The starting design is a nanobody aimed at a DUF3489 domain-containing protein from Erythrobacteraceae. Every structure and binding verdict here comes from computation rather than experiment.

Target: MTKTKEKKLNSSKANAKRKTKASIVEGLLAREDGASLDAIGKSTGWQTHSSRAFLTGLRKKGCELVRYKDGQGASIYKLTSRNVDEGTS

Starting design: QVQLVESGGGLVQTGGSLRLSCAASGRTSSLHPMGWFRQAPGKEREFVSSILLRNGITFYANSVKGRFTISRDNAKNTVYLQMNSLKAEDTAVYYCAASELKSLDLEDPDPYAYWGQGTQVTVSS

Numbering is sequential along each chain. The binder's CDR3 lies along a target strand: Leu104 pairs backbone to backbone with target Leu65 and Arg67, and Leu106 with Arg67. Binder Asp105 forms a salt bridge with Arg67. From CDR2, Arg54 forms another with target Glu64, while Phe59 packs against target Val66, Tyr68 and Lys78. Each candidate mutates the parent sequence, the best binder so far.

Q: How do Leu104 to Glu and Leu106 to Tyr together change binding?

A: They sharply erode predicted binding. Both CDR3 leucines pair with the target strand, and Leu106 also rests on target Val66. The candidate has no reliable pose. Added charge or bulk may disturb the pairing, but neither mutation can be singled out.

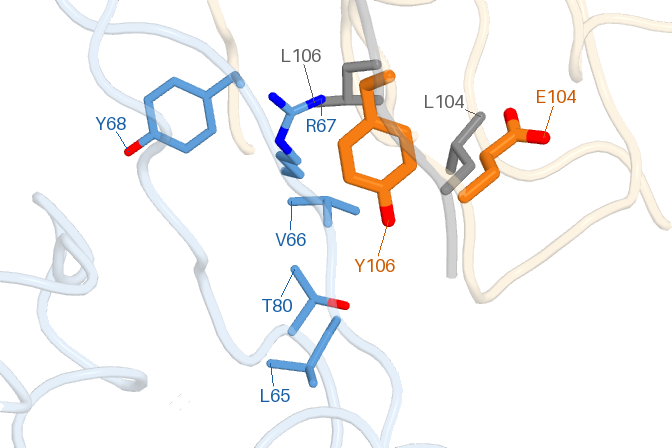
Leu104 to Glu and Leu106 to Tyr on the parent's pose near target Leu65 to Tyr68, with old side chains gray, new ones orange and target residues blue. Only one of the repeated predictions is pictured each time, with dashes for its possible hydrogen bonds; the text goes by what most predictions agree on, which may be fewer bonds.

Q: Would dropping Ser103 to Thr from the panel mean missing a better binder?

A: No, predicted binding declines. In CDR3, Ser103 hydrogen-bonds to the backbone of target Leu65. Threonine keeps that bond, adds one to the Cys63 backbone and packs against Arg59 and Leu65. These extra contacts do not explain the decline.

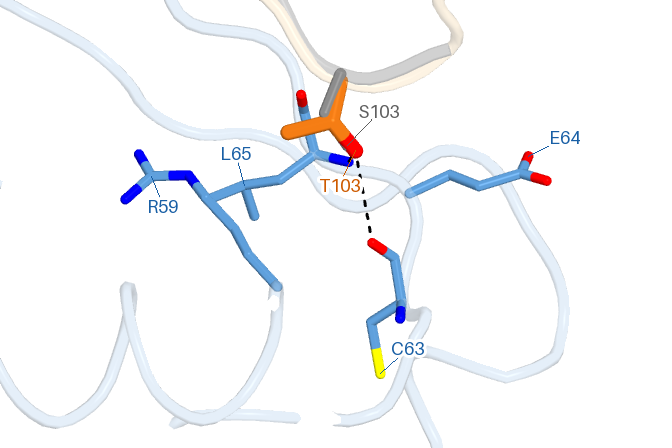
Ser103 to Thr beside target Arg59, Cys63, Glu64 and Leu65.

Q: How does binding shift, if at all, with Ser29 to Phe?

A: It barely shifts in the prediction. Neither side chain at this CDR1 position makes lasting contact with the target, so the ring apparently has nothing to pack against.

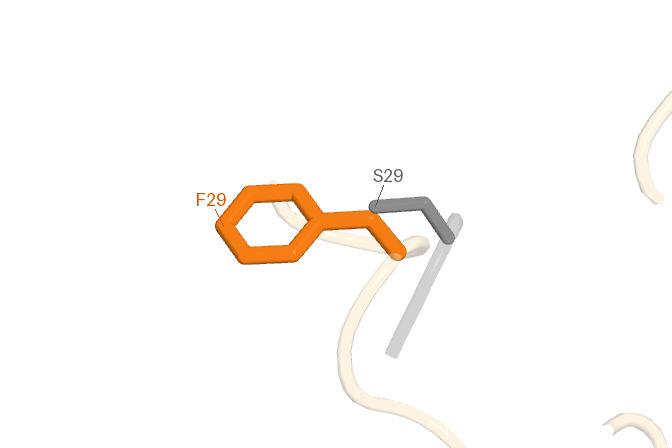
Ser29 to Phe, with no target residue near enough to draw.

Q: Can I order Asn55 to Glu with Asp105 to Glu without losing binding?

A: No, binding is expected to drop. Asn55 in CDR2 only grazes target Thr80, while Asp105 holds the salt bridge to Arg67. The candidate lacks a dependable pose. Glutamate keeps the charge at 105 but reaches farther, which may spoil the fit, though the new charge at 55 could equally be responsible.

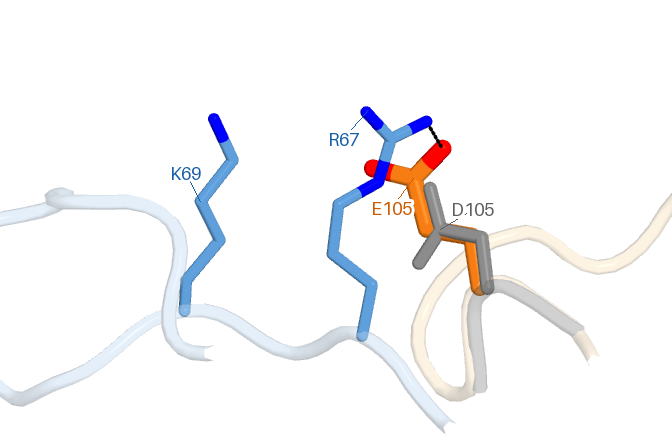
Asp105 to Glu beside target Arg67 and Lys69.

Q: How does Asp110 to Glu compare with the parent sequence?

A: It roughly matches it in predicted binding. This CDR3 position has no steady hold on the target with either acid, so the extra length seems immaterial.

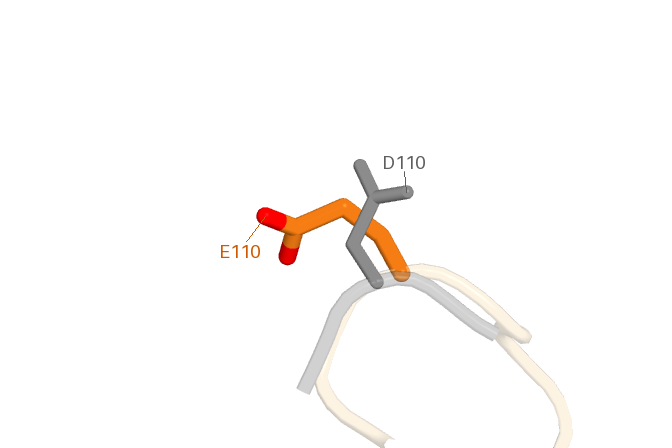
Asp110 to Glu, with no target residue within drawing range.

Q: What does His32 to Phe do to binding?

A: It greatly boosts predicted binding, and the candidate becomes the parent sequence. His32 in CDR1 only brushes target Glu64 and Thr80, whereas phenylalanine packs against Glu64 and Val66. A nonpolar ring plausibly suits the valine and the carbon stem of the glutamate. Elsewhere, framework Asn62 gains hydrogen bonds to the backbones of target Asp70 and Gly71, and binder Lys102 gains a backbone pairing with Leu65, suggesting that the whole binder seats better.

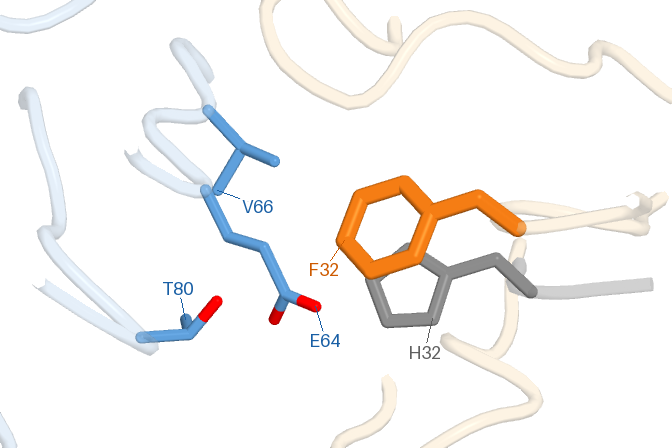
His32 to Phe beside target Glu64, Val66 and Thr80.

Q: Would skipping Leu104 to Arg with Asp105 to Ile mean missing a better binder?

A: No, predicted binding falls steeply. Leu104 supplies strand pairing and Asp105 the salt bridge, and without them no convincing pose emerges. The pair removes a negative charge and adds a positive one near target Arg67, so repulsion is a plausible cause.

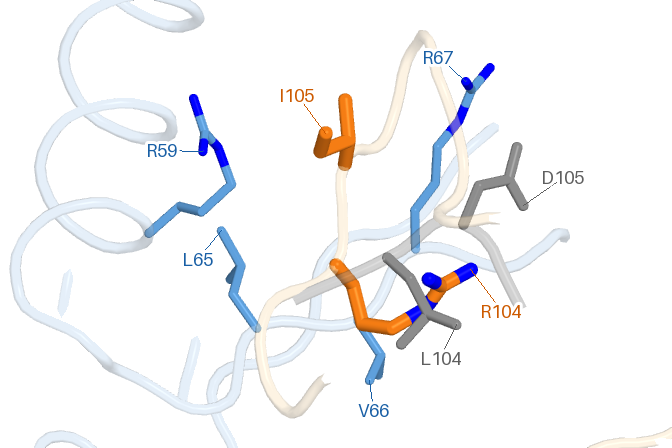
Leu104 to Arg and Asp105 to Ile on the parent's pose, near target Arg59 and Leu65 to Arg67.

Q: Can you tell me how binding shifts with Phe32 to Ile?

A: It shifts far downward in the prediction. Isoleucine loses the ring's packing on target Val66 and hardly reaches Glu64. New hydrogen bonds from binder Asn55 and Ser103 to the backbones of target Thr80 and Cys63, respectively, do not compensate. Being hydrophobic seems insufficient here without the ring's reach and flat shape.

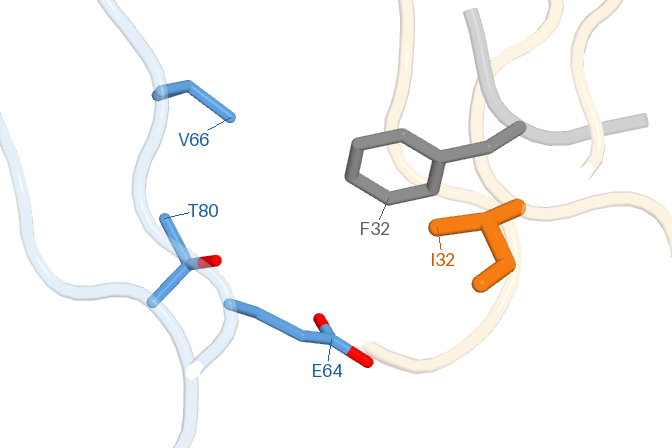
Phe32 to Ile beside target Glu64, Val66 and Thr80.

Q: Can I order Asp105 to Ala without worrying about binding?

A: No, predicted binding drops. Alanine still touches target Arg67 but cannot form the salt bridge, and binder Asn62 loses its bond to the Asp70 backbone. As a lone mutation, this suggests that the charge pair contributes.

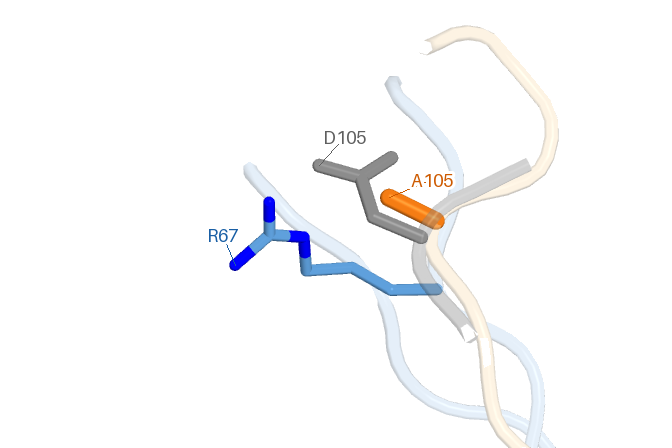
Asp105 to Ala beside target Arg67.

Q: How does Phe59 to Ser fare against the parent sequence?

A: It is predicted to underperform by a wide margin. The CDR2 ring spans target Val66, Tyr68 and Lys78. Serine keeps only Tyr68 and adds a hydrogen bond to the Lys69 backbone. Binder Leu52 and Ile57 lose target Thr80, Phe32 trades Glu64 for Thr80, and Leu106 picks up Tyr68. The ring probably anchors the surrounding packing in a way a small polar group cannot.

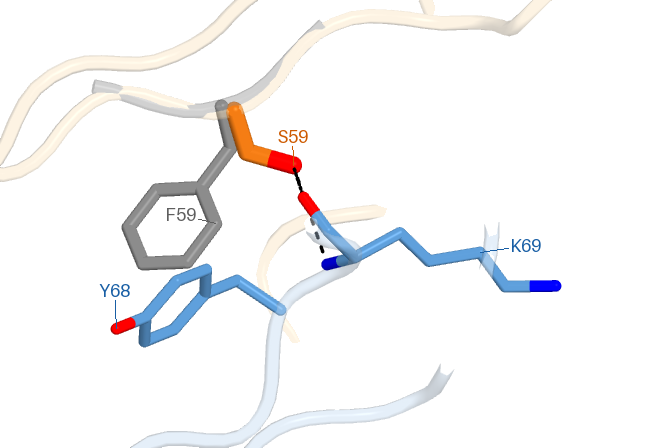
Phe59 to Ser near target Tyr68 and Lys69, with the old binder laid onto the new pose.

Q: How do Phe59 to Ser and Lys102 to Thr together change binding?

A: They severely erode predicted binding, leaving no trustworthy pose. In the parent, Lys102 of CDR3 lies against target Glu64 and pairs with the Leu65 backbone. Losing the Phe59 ring is already very costly alone, so this says little about threonine, except that it offers no rescue.

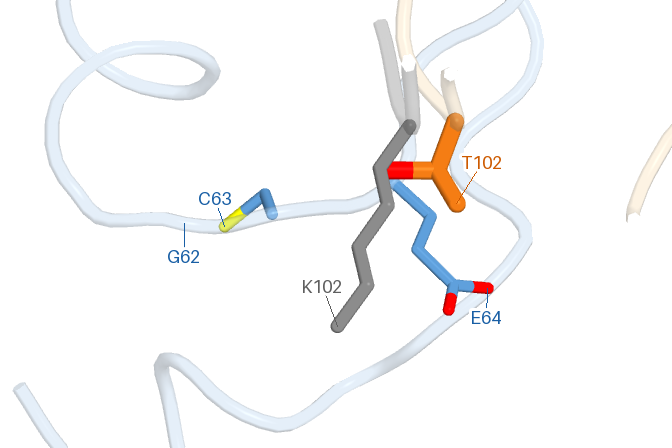
Lys102 to Thr beside target Gly62, Cys63 and Glu64.

Q: Would leaving out Leu106 to Gln with Glu107 to Tyr mean missing a better binder?

A: No, predicted binding declines heavily. Leu106 covers target Val66, while its CDR3 neighbour Glu107 packs against Tyr68 and Lys69 and hydrogen-bonds to the Lys69 backbone. The candidate's placement is uncertain. A polar group against the valine could hurt, as could losing an acid beside the lysine.

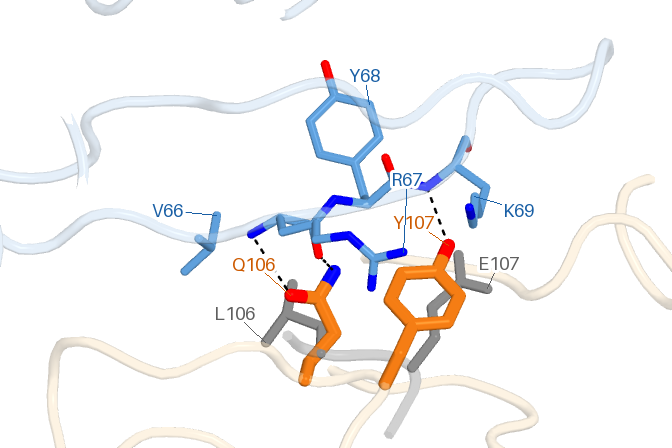
Leu106 to Gln and Glu107 to Tyr beside target Val66 to Lys69.

Q: Which way does binding shift, if at all, with Asn55 to Val and Lys102 to Val?

A: It shifts upward in the prediction, and both mutations enter the parent sequence. Asn55 skims target Glu64 and Thr80, and Val55 skims only Thr80. Val102 keeps the lysine's packing on Glu64 and its backbone pairing with Leu65. Valine favors extended backbones and might steady that pairing, but the contacts do not explain the gain or show which mutation provides it.

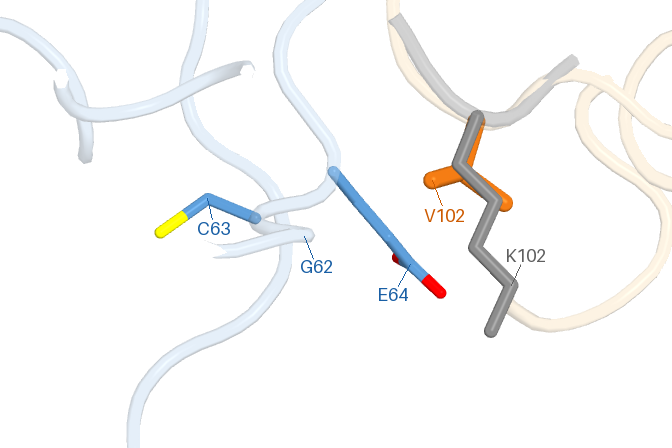
Lys102 to Val beside target Gly62, Cys63 and Glu64.

Q: Can I order Phe32 to Tyr with Ser103 to Gly and expect binding to hold?

A: No, a large drop is predicted, with no reliable pose. In this parent, Phe32 packs against target Glu64, and Ser103 touches Arg59 and Leu65 while bonding to the Leu65 backbone. The tyrosine hydroxyl may crowd its site, or glycine may loosen CDR3.

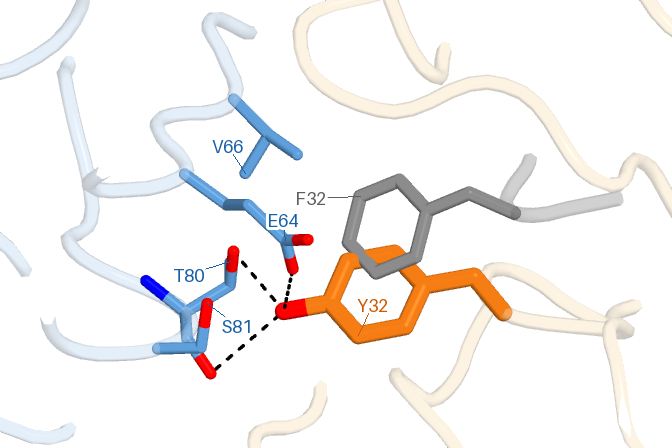
Phe32 to Tyr beside target Glu64, Val66, Thr80 and Ser81.

Q: How does Val102 to Ile compare with the parent sequence?

A: It is predicted to bind about equally, so valine stays. Isoleucine keeps the contacts with target Glu64 and Leu65 and also reaches Gly62 and Cys63. Touching that loop apparently adds little.

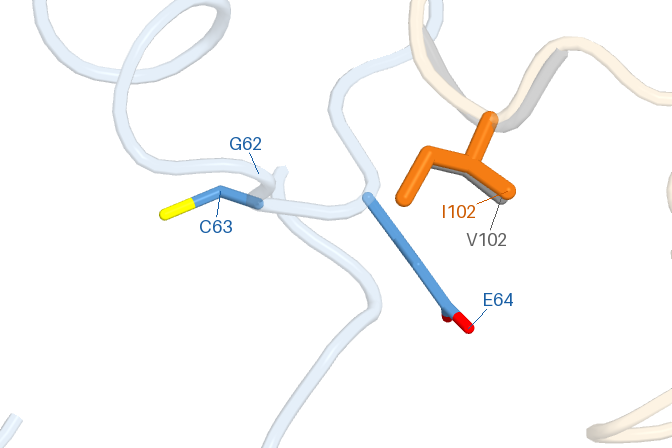
Val102 to Ile beside target Gly62, Cys63 and Glu64.

Q: What do Ser103 to Asp and Asp105 to Asn do to binding?

A: They strongly erode predicted binding, and no credible pose results. Ser103 sits against target Arg59 and Leu65, and neutral asparagine cannot keep the Asp105 salt bridge to Arg67. An acid at 103 does not make up for that loss and may itself fit poorly.

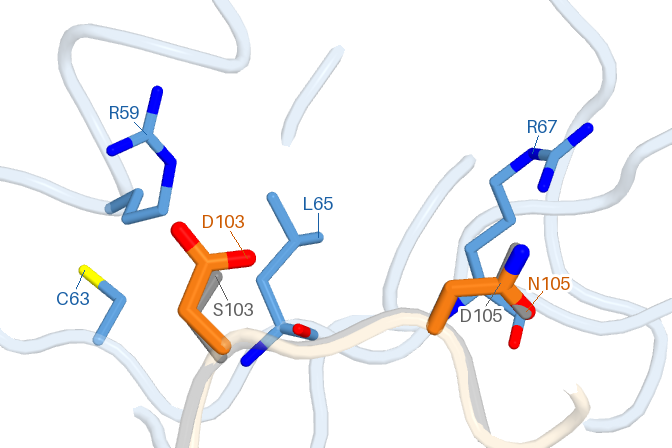
Ser103 to Asp and Asp105 to Asn on the parent's pose, near target Arg59, Cys63, Leu65 and Arg67.

The best design carries His32 to Phe, Asn55 to Val and Lys102 to Val. It has a confidently modelled interface and is predicted to bind far better than the start.

Final design: QVQLVESGGGLVQTGGSLRLSCAASGRTSSLFPMGWFRQAPGKEREFVSSILLRVGITFYANSVKGRFTISRDNAKNTVYLQMNSLKAEDTAVYYCAASELVSLDLEDPDPYAYWGQGTQVTVSS

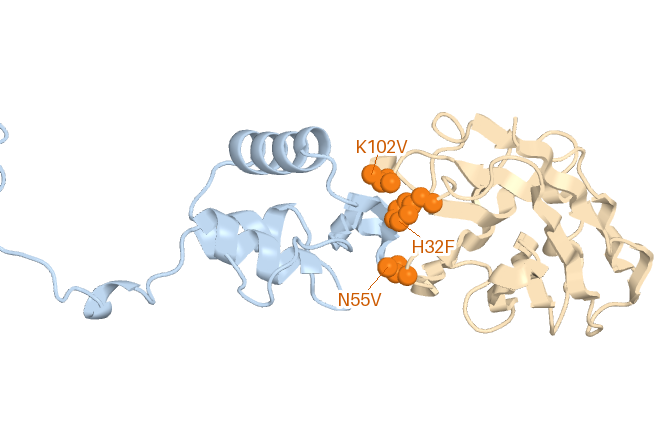
The whole final complex, with the target pale blue, the binder pale orange and side chains that differ from the start as orange spheres.

For this target, the predictions favor a CDR3 that runs along Leu65 to Lys69, pairing through the backbones of binder positions 102, 104 and 106. They favor phenylalanine at binder 32 against target Glu64, phenylalanine at 59 over Val66 and Tyr68, serine at 103, and aspartate at 105 facing Arg67. Valine or isoleucine serves at 102, alongside Val55. Binder Arg54 keeps its salt bridge to Glu64 and Asn62 bonds to the Asp70 and Gly71 backbones, though neither is tested by mutation.

The predictions argue against shrinking either ring, removing the charge at 105 or putting threonine at 103. Leu104, Leu106 and Glu107 are safest kept, although the evidence comes only from paired mutations. Changes away from the interface, as at 29 and 110, bring little, and extra contacts alone do not ensure better predicted binding.